Student: The target is 2-C-methyl-D-erythritol 2,4-cyclodiphosphate synthase from Verminephrobacter eiseniae: MNLRIGEGWDVHALVPGRRLVIGGVELEHPMGLGLLGHSDADVLLHAITDALLGAAALGDIGRHFPDTDAAFRAADSRLLLAEAARRVRAAGYEIGNIDSTVVAQAPRLAAHIPAMRLAIARALGVDQGQVNVKAKTAEGLGPVGQNLAIEARAVALICATPGAGAIGPAAQRVSSAWSGSGA

The starting nanobody, numbered sequentially along its chain, is: DVQLVESGGGLVQPGGSLRLSCAASGFTIRLYVMGWFRQAPGKEREFIGAIFPVGSYTYYADSEQGRFTISRDNSKNTLYLQMNSLRPEDTAVYYCAKIKRVTKNFEKPNPDDYWGQGTLVTVSS

This is the structural model for those sequences.
């Protein structure tokens, strides 16, 4: 069967003097904190990016969008996610669905989830019904529960497109009885 | 036990430089937010800046003008404050702190944090 899964995980430190962007949505942290990283440090979009790349066996976000590349410094993670989706499709896959979890002690995320789902769906070029986002606290425990970090996890399902990505139309018509039936 | 010992204070002329050290024991400074504060005579203890575990990210009070630099040497478990272009108004007791929690007002001195005993810096002719 042509189904593949990938998972992604990411964590970023909470520090003063940084924006807080999660799932493509800018938020206010009650302690004035934001996420540390070379891009906008959107922990949820990074986890989804990793999940998609992993499902396609294309490596991880760091291989595709290295911290040392000035083109990605302060980059909008929605653009990185969109490019990852393009690379997954170029490899011959379509995106099935995304499920994800953000673990953050603060801010409260529930009211922002619909906007996150919309931003993710737009970046991926999929229907909003294919994207789910869940929010949890860490119950005050550990680095996330103590407002030192926010983490995210994602799972992506992708499906190989028959005859389009793996072989190419010309090769399929010329090279194989399996792929060329008639003409 | 957590212990913080500041050193390197002393008398220095205006325009001079001084490097303060904060030797830590009982914990690994690499894993915690470490801060520098100072207290001038008759004034409240004020925040200078902090260094964070991830990326050695440094954050300074809005009032700082780039004359002070926070760094650390994880192999020596020691925090540093490099002070340049010193002025008489920099005269104060300088404290390092292990900040237990990054709260909304972590720049405000918190007696529940771990503090060193301080080192006196006097800037005068």
């Amino acid at each position: 069967m042509n189904l593949r899964i990938g998972e992604g995980w990411d964590v970023h430190a909470l520090v003063p003097g940084r924006r807080l962007v999660i799932g493509g949505v800018e938020l206010e942290h009650p302690m004035g904190l934001g996420l540390l990283g070379h891009s906008d440090a959107d922990v949820l979009l990074h986890a989804i990016t990793d999940a998609l790349l992993g499902a396609a066996a294309l490596g991880d976000i760091g291989r595709h969008f290295p911290d040392t590349d000035a083109a990605f410094r302060a980059a909008d993670s929605r653009l990185l996610l969109a490019e990852a989706a393009r690379r997954v499709r170029a490899a011959g896959y379509e995106i099935g669905n995304i499920d994800s979890t953000v673990v953050a002690q603060a801010p409260r995320l529930a009211a922002h989830i619909p906007a996150m789902r919309l931003a993710i769906a737009r970046a991926l070029g999929v229907d909003q019904g294919q994207v789910n986002v869940k929010a949890k606290t860490a119950e005050g425990l550990g680095p996330v529960g103590q407002n030192l970090a926010i983490e995210a996890r994602a799972v992506a399902l992708i499906c190989a497109t028959p005859g389009a990505g793996a072989i190419g139309p010309a090769a399929q018509r010329v090279s194989s009885a399996w792929s060329g039936s008639g003409a | 036990d957590v212990q913080l010992v500041e050193s390197g204070g002393g008398l220095v002329q205006p325009g001079g430089s001084l490097r303060l050290s904060c030797a830590a024991s009982g914990f690994t400074i690499r894993l915690y937010v470490m801060g520098w504060f100072r207290q001038a005579p008759g004034k409240e203890r004020e925040f200078i800046g902090a260094i964070f575990p991830v990326g050695s990210y440094t954050y300074y009070a809005d009032s700082e003008q780039g004359r002070f630099t926070i760094s650390r040497d994880n192999s020596k478990n020691t925090l540093y404050l490099q002070m340049n272009s010193l002025r008489p108004e920099d005269t104060a007791v300088y404290y390092c702190a292990k900040i237990k929690r990054v709260t909304k007002n972590f720049e405000k001195p918190n007696p529940d944090d771990y503090w060193g005993q301080g080192t006196l810096v006097t800037v005068s002719s």

Tutor: Every structure and change in binding discussed here is a computational prediction, not a measurement.

Student: What do the binder replacements Y57I in CDR2 and F106S in CDR3 do?

Tutor: The modelled interaction stays just as poor. Neither the starting design nor this variant is placed reliably on the target, so there are no contacts to compare. The starting design remains the parent, the best so far.

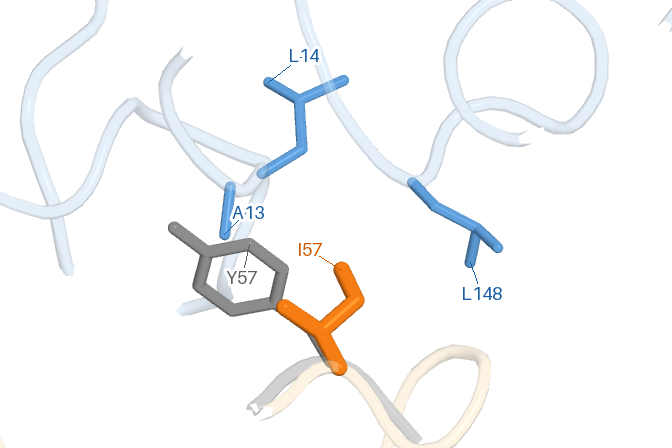
Y57I is shown with the parent overlaid on the variant's pose, the old side chain gray, the new one orange and target A13, L14 and L148 blue. These views use one predicted model apiece and draw its polar contacts as dashes; the text goes by what most predictions agree on, which may be fewer bonds.

Student: How about R101Q, V102A and K104V in CDR3?

Tutor: Predicted binding is no better. Removing two positive charges and trimming a valine still leaves the nanobody without a convincing position, and the parent stays.

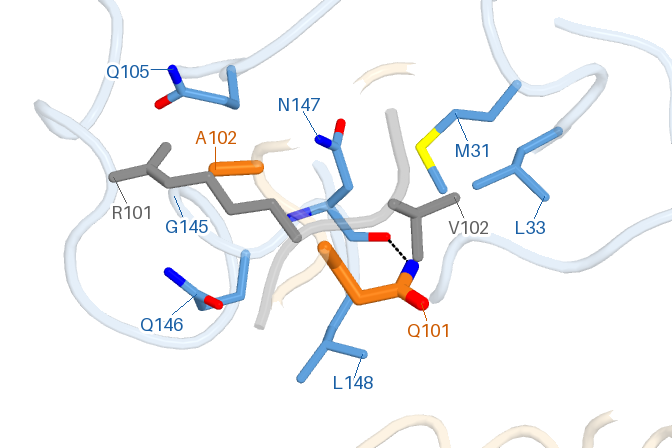
R101Q and V102A appear near target M31, Q146 and N147, with the parent overlaid.

Student: And F52W in CDR2 with D113N in CDR3?

Tutor: The calculation finds this variant as poor as the parent. A larger ring and one less negative charge are not enough to define a binding mode, so neither is kept.

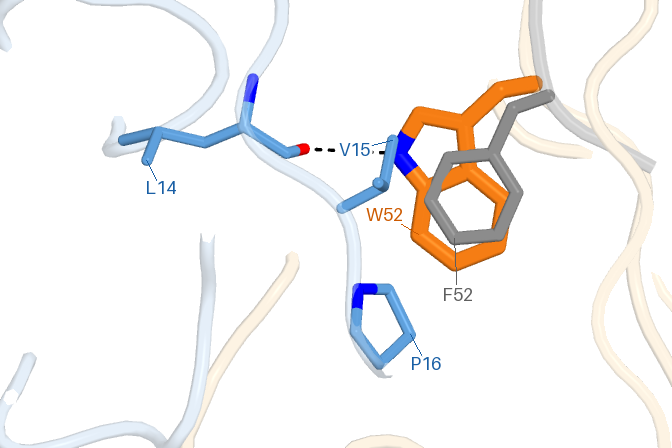
F52W is shown beside target L14, V15 and P16.

Student: What about V54F, I99Y and P111K?

Tutor: Again, predicted binding is unchanged. With new aromatic residues in CDR2 and CDR3 and a lysine for proline, the placement remains too uncertain to interpret. The parent stands.

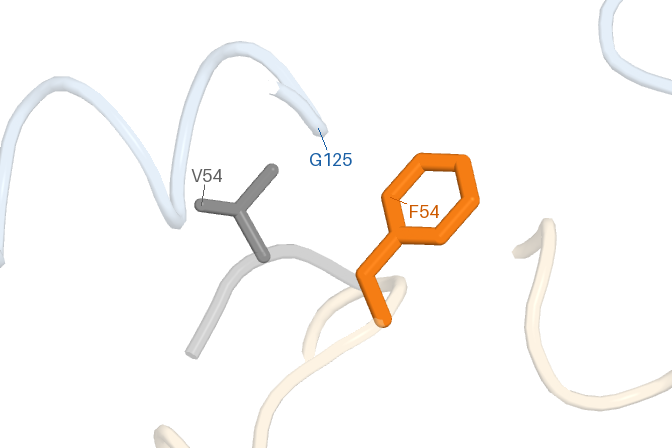
V54F appears near target G125, with the parent overlaid.

Student: What happens with F52W, G55E and R101L?

Tutor: The modelled interaction gets far stronger, and this variant becomes the parent. A credible interface emerges, where binder W52 lies against target V15 and P16 and hydrogen-bonds to the backbone of target L14. Tryptophan has a ring NH to donate, which phenylalanine lacks. Binder L101 rests against target N147 and hydrogen-bonds to it through its own backbone, while E55 makes no consistent contact. F52W did not help alongside D113N, so it cannot simply take the credit for this combination.

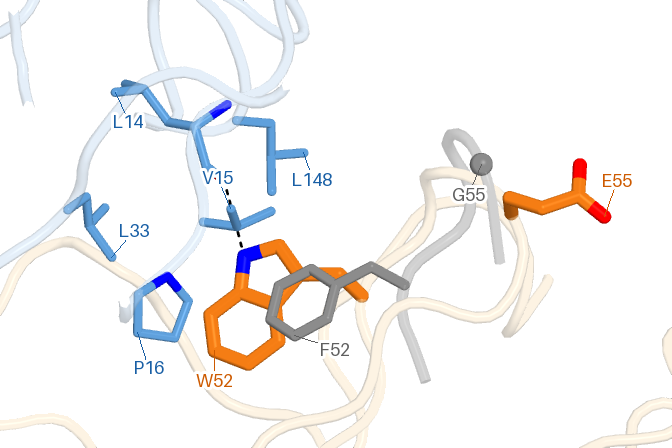
F52W and G55E are shown with target L14, V15, P16, L33 and L148.

Student: From that parent, what do W52F, L101K and P111K do?

Tutor: They are computed to be roughly neutral and are not kept. Binder F52 still meets target V15 and P16 but loses the backbone hydrogen bond. K101 hydrogen-bonds to target Q146 instead of N147, and K111 has no lasting contact. Binder Y57 leaves target P16, while binder E55, Y59 and K104 gain contacts with target L36, G17 and M31, respectively. These gains may offset the losses.

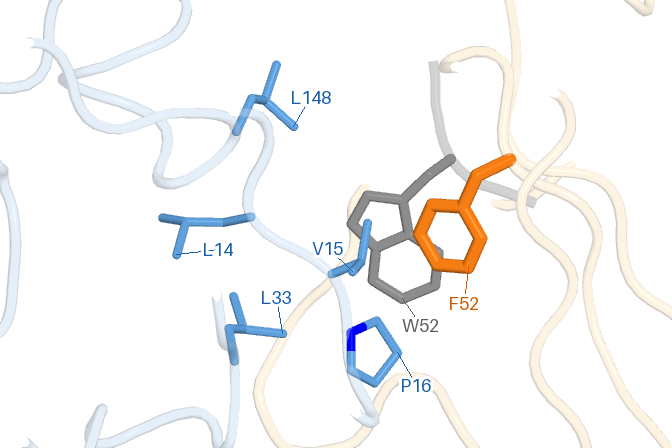
W52F is shown with target L14, V15, P16, L33 and L148.

Student: What if W52F and L101K come with D113N instead?

Tutor: That is predicted to impair binding, so the parent stays. The contacts shift much as in the previous variant, including the lost bond to target L14, but now binder K101 finds no stable partner. Giving up target N147 without gaining Q146 may explain the difference. Binder position 113 has no regular contact before or after.

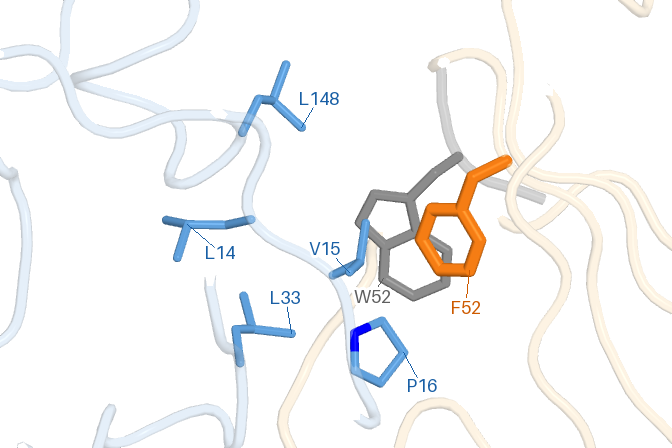
W52F appears beside target L14, V15 and P16.

Student: How do W52L, V54W and L101V fare?

Tutor: They are strongly disfavored by the calculation and are dropped. In the parent, binder W52 engages target L14 to P16, V54 sits against target A13 and L36, and L101 meets target N147. The variant has no dependable pose. Shrinking two contacting side chains while enlarging another plausibly spoils the fit.

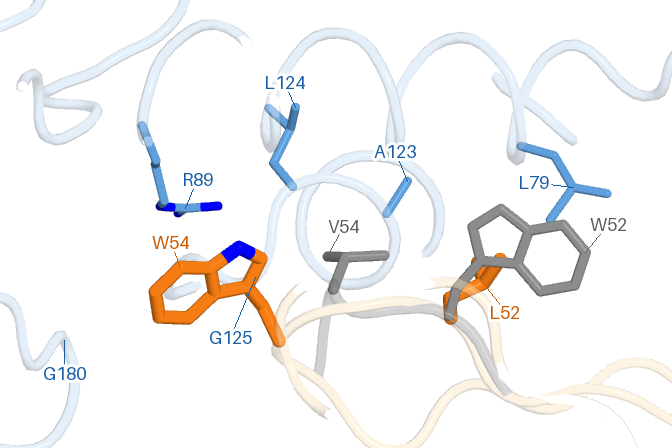
W52L and V54W appear with target L79, R89 and A123 to G125, with the parent overlaid.

Student: What about T103P, E107Q and N110S in CDR3?

Tutor: They are predicted to improve binding slightly, and all three carry forward. Binder P103 only grazes target M31, as threonine did, and positions 107 and 110 have no persistent contacts. Binder L101, however, gains a nonpolar contact with target L148. Proline restricts the backbone and might help position the loop, but its effect is not isolated.

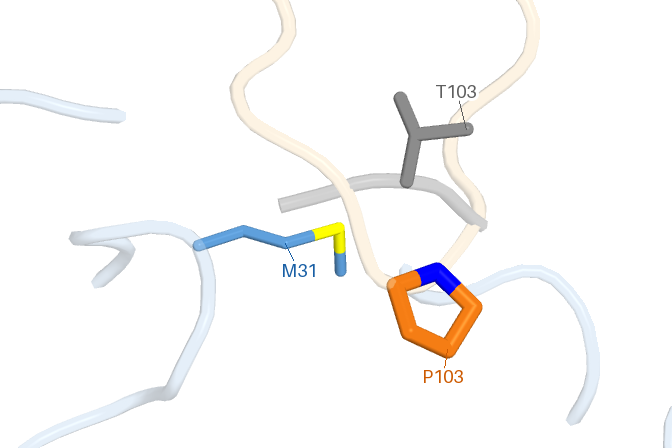
T103P is shown near target M31.

Student: And P53W, V54W and L101I?

Tutor: The modelled interaction gets far weaker, and the parent is retained. Binder P53 had rested on target L148, V54 on target A13 and L36, and L101 on target M31, N147 and L148. Now no placement is trustworthy. Adjacent tryptophans may be too bulky where compact residues fit, though losing the proline or changing the branching at 101 could also matter.

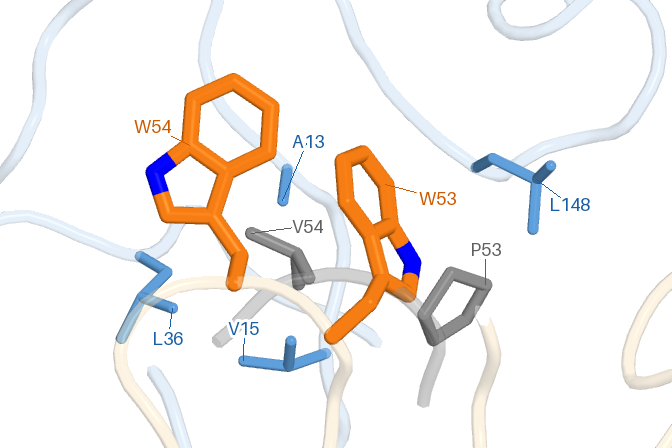
P53W and V54W are shown with target A13, V15, L36 and L148.

Student: What comes of V102N, K104E and D113N?

Tutor: Predicted binding hardly moves, so the parent stays. Binder position 102 trades a glancing contact with target M31 for a hydrogen bond to target N147. Position 104 skims M31 with either charge, and 113 remains unengaged. A new hydrogen bond need not bring a net gain, perhaps because its partners must give up bonds to water.

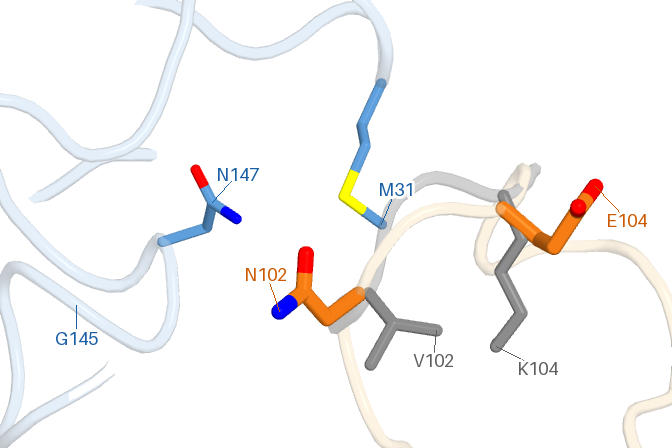
V102N and K104E appear with target M31, G145 and N147.

Student: How about Y32N in CDR1 with D113N?

Tutor: This pair is computed to be slightly favorable and gives the new parent. Neither position holds a target contact before or after, and binder L101 loses its contact with target L148. The contacts do not explain the gain.

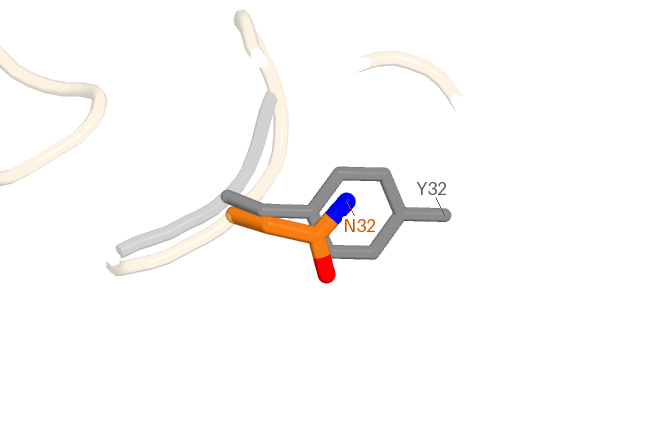
Y32N is shown with no target residue close enough to draw.

Student: What do L101F, V102I and F106I do?

Tutor: They are predicted to impair binding greatly and are discarded. Binder position 101 moves from target M31 and N147 to Q146, while I102 now lies against target M31, L33 and L148. Binder I106 only brushes target P16, where the phenylalanine ring had packed. In CDR2, W52 loses its bond to target L14 and V54 loses target A13. Binder E55 gains a hydrogen bond to target H38, and binder Y59 and K104 reach target G17 and M31, but these apparently cannot compensate. Replacements in one loop seem able to unsettle another.

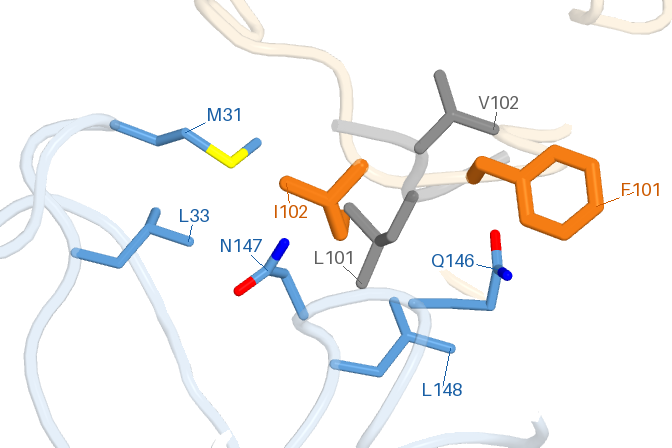
L101F and V102I appear with target M31, L33 and Q146 to L148, with the parent overlaid.

Student: And Y59T, V102F and K104V?

Tutor: The calculation strongly disfavors them, leaving the parent in place. Binder T59 keeps tyrosine's contact with target P16, and position 104 still grazes target M31. Position 102, formerly just touching M31, now reaches target Q105, G140 and Q146, while binder L101 exchanges target M31 for L148. The bulky F102 may displace CDR3, or threonine may cover P16 less well than a ring. The contacts do not settle which.

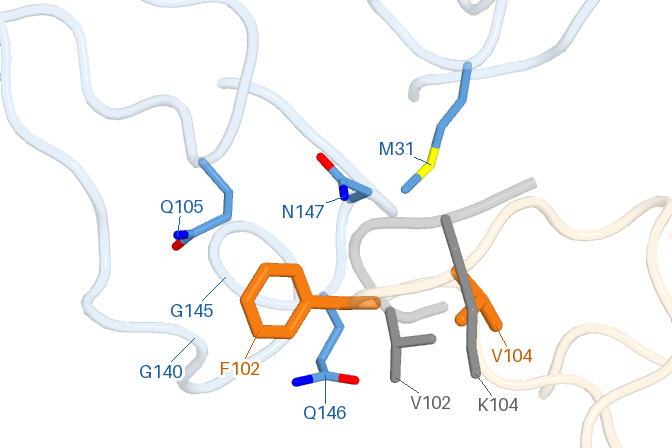
V102F and K104V appear with target M31, Q105, G140 and Q146, with the parent overlaid.

Student: What about W52F, V54I and L101K?

Tutor: They are computed to be highly unfavorable and are not kept. The parent's contacts at these positions, including the bond to target L14, give way to an unreliable pose. W52F with L101K was neutral or weaker earlier, yet kept a defined interface. Even one extra carbon at binder position 54 may therefore be hard to fit beside target A13 and L36, although the parent has also changed since then.

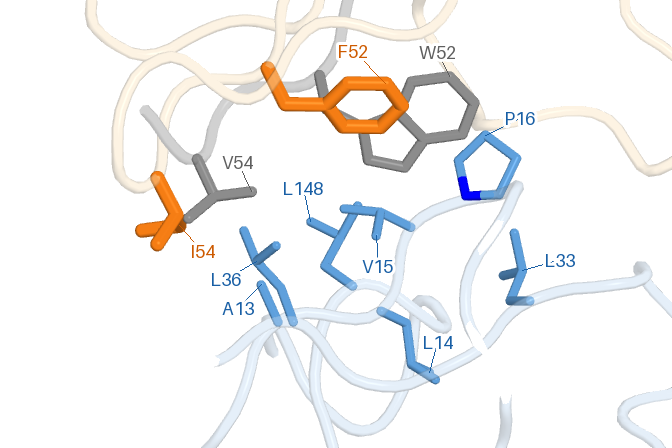
W52F and V54I are shown with target A13 to P16 and L36.

Student: Which design is best overall?

Tutor: It carries Y32N, F52W, G55E, R101L, T103P, E107Q, N110S and D113N. Its modelled interaction is far stronger than the starting design's, with moderate confidence in the interface. Its sequence is: DVQLVESGGGLVQPGGSLRLSCAASGFTIRLNVMGWFRQAPGKEREFIGAIWPVESYTYYADSEQGRFTISRDNSKNTLYLQMNSLRPEDTAVYYCAKIKLVPKNFQKPSPDNYWGQGTLVTVSS

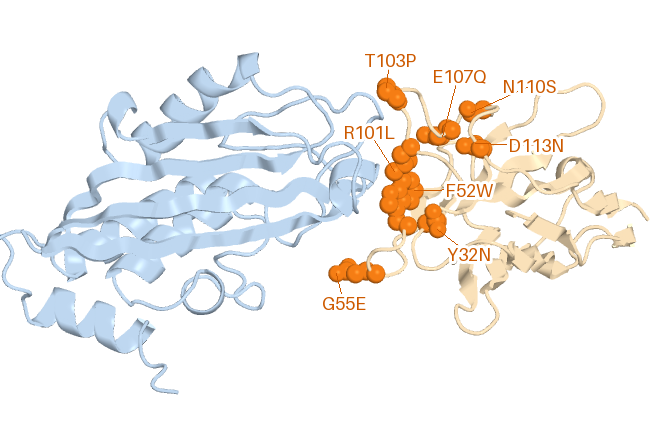
The final complex shows the target in pale blue, the binder in pale orange and the side chains that differ from the start as orange spheres.

Student: What does this target want from a binder?

Tutor: The predictions favor aromatic side chains around target P16, whose proline ring offers them a nonpolar face. Binder W52, Y57, Y59 and F106 all lie against it. W52 and Y57 also contact target V15 and hydrogen-bond to the target backbone at L14 and P16, respectively. Phenylalanine at 52 is tolerated in only one combination.

Beside those rings, the predictions favor smaller nonpolar residues: binder P53 against target L148, V54 against target A13 and L36, and L101 against target M31 and N147. Polar or charge changes at binder positions with little contact, such as 107 and 110, appear easier to accommodate.

The calculation disfavors variants that enlarge binder positions 53 or 54, or that put phenylalanine at 101 or 102 while removing a ring from beside target P16, even when new contacts form. Since every variant combines replacements, these preferences for individual positions remain inferences.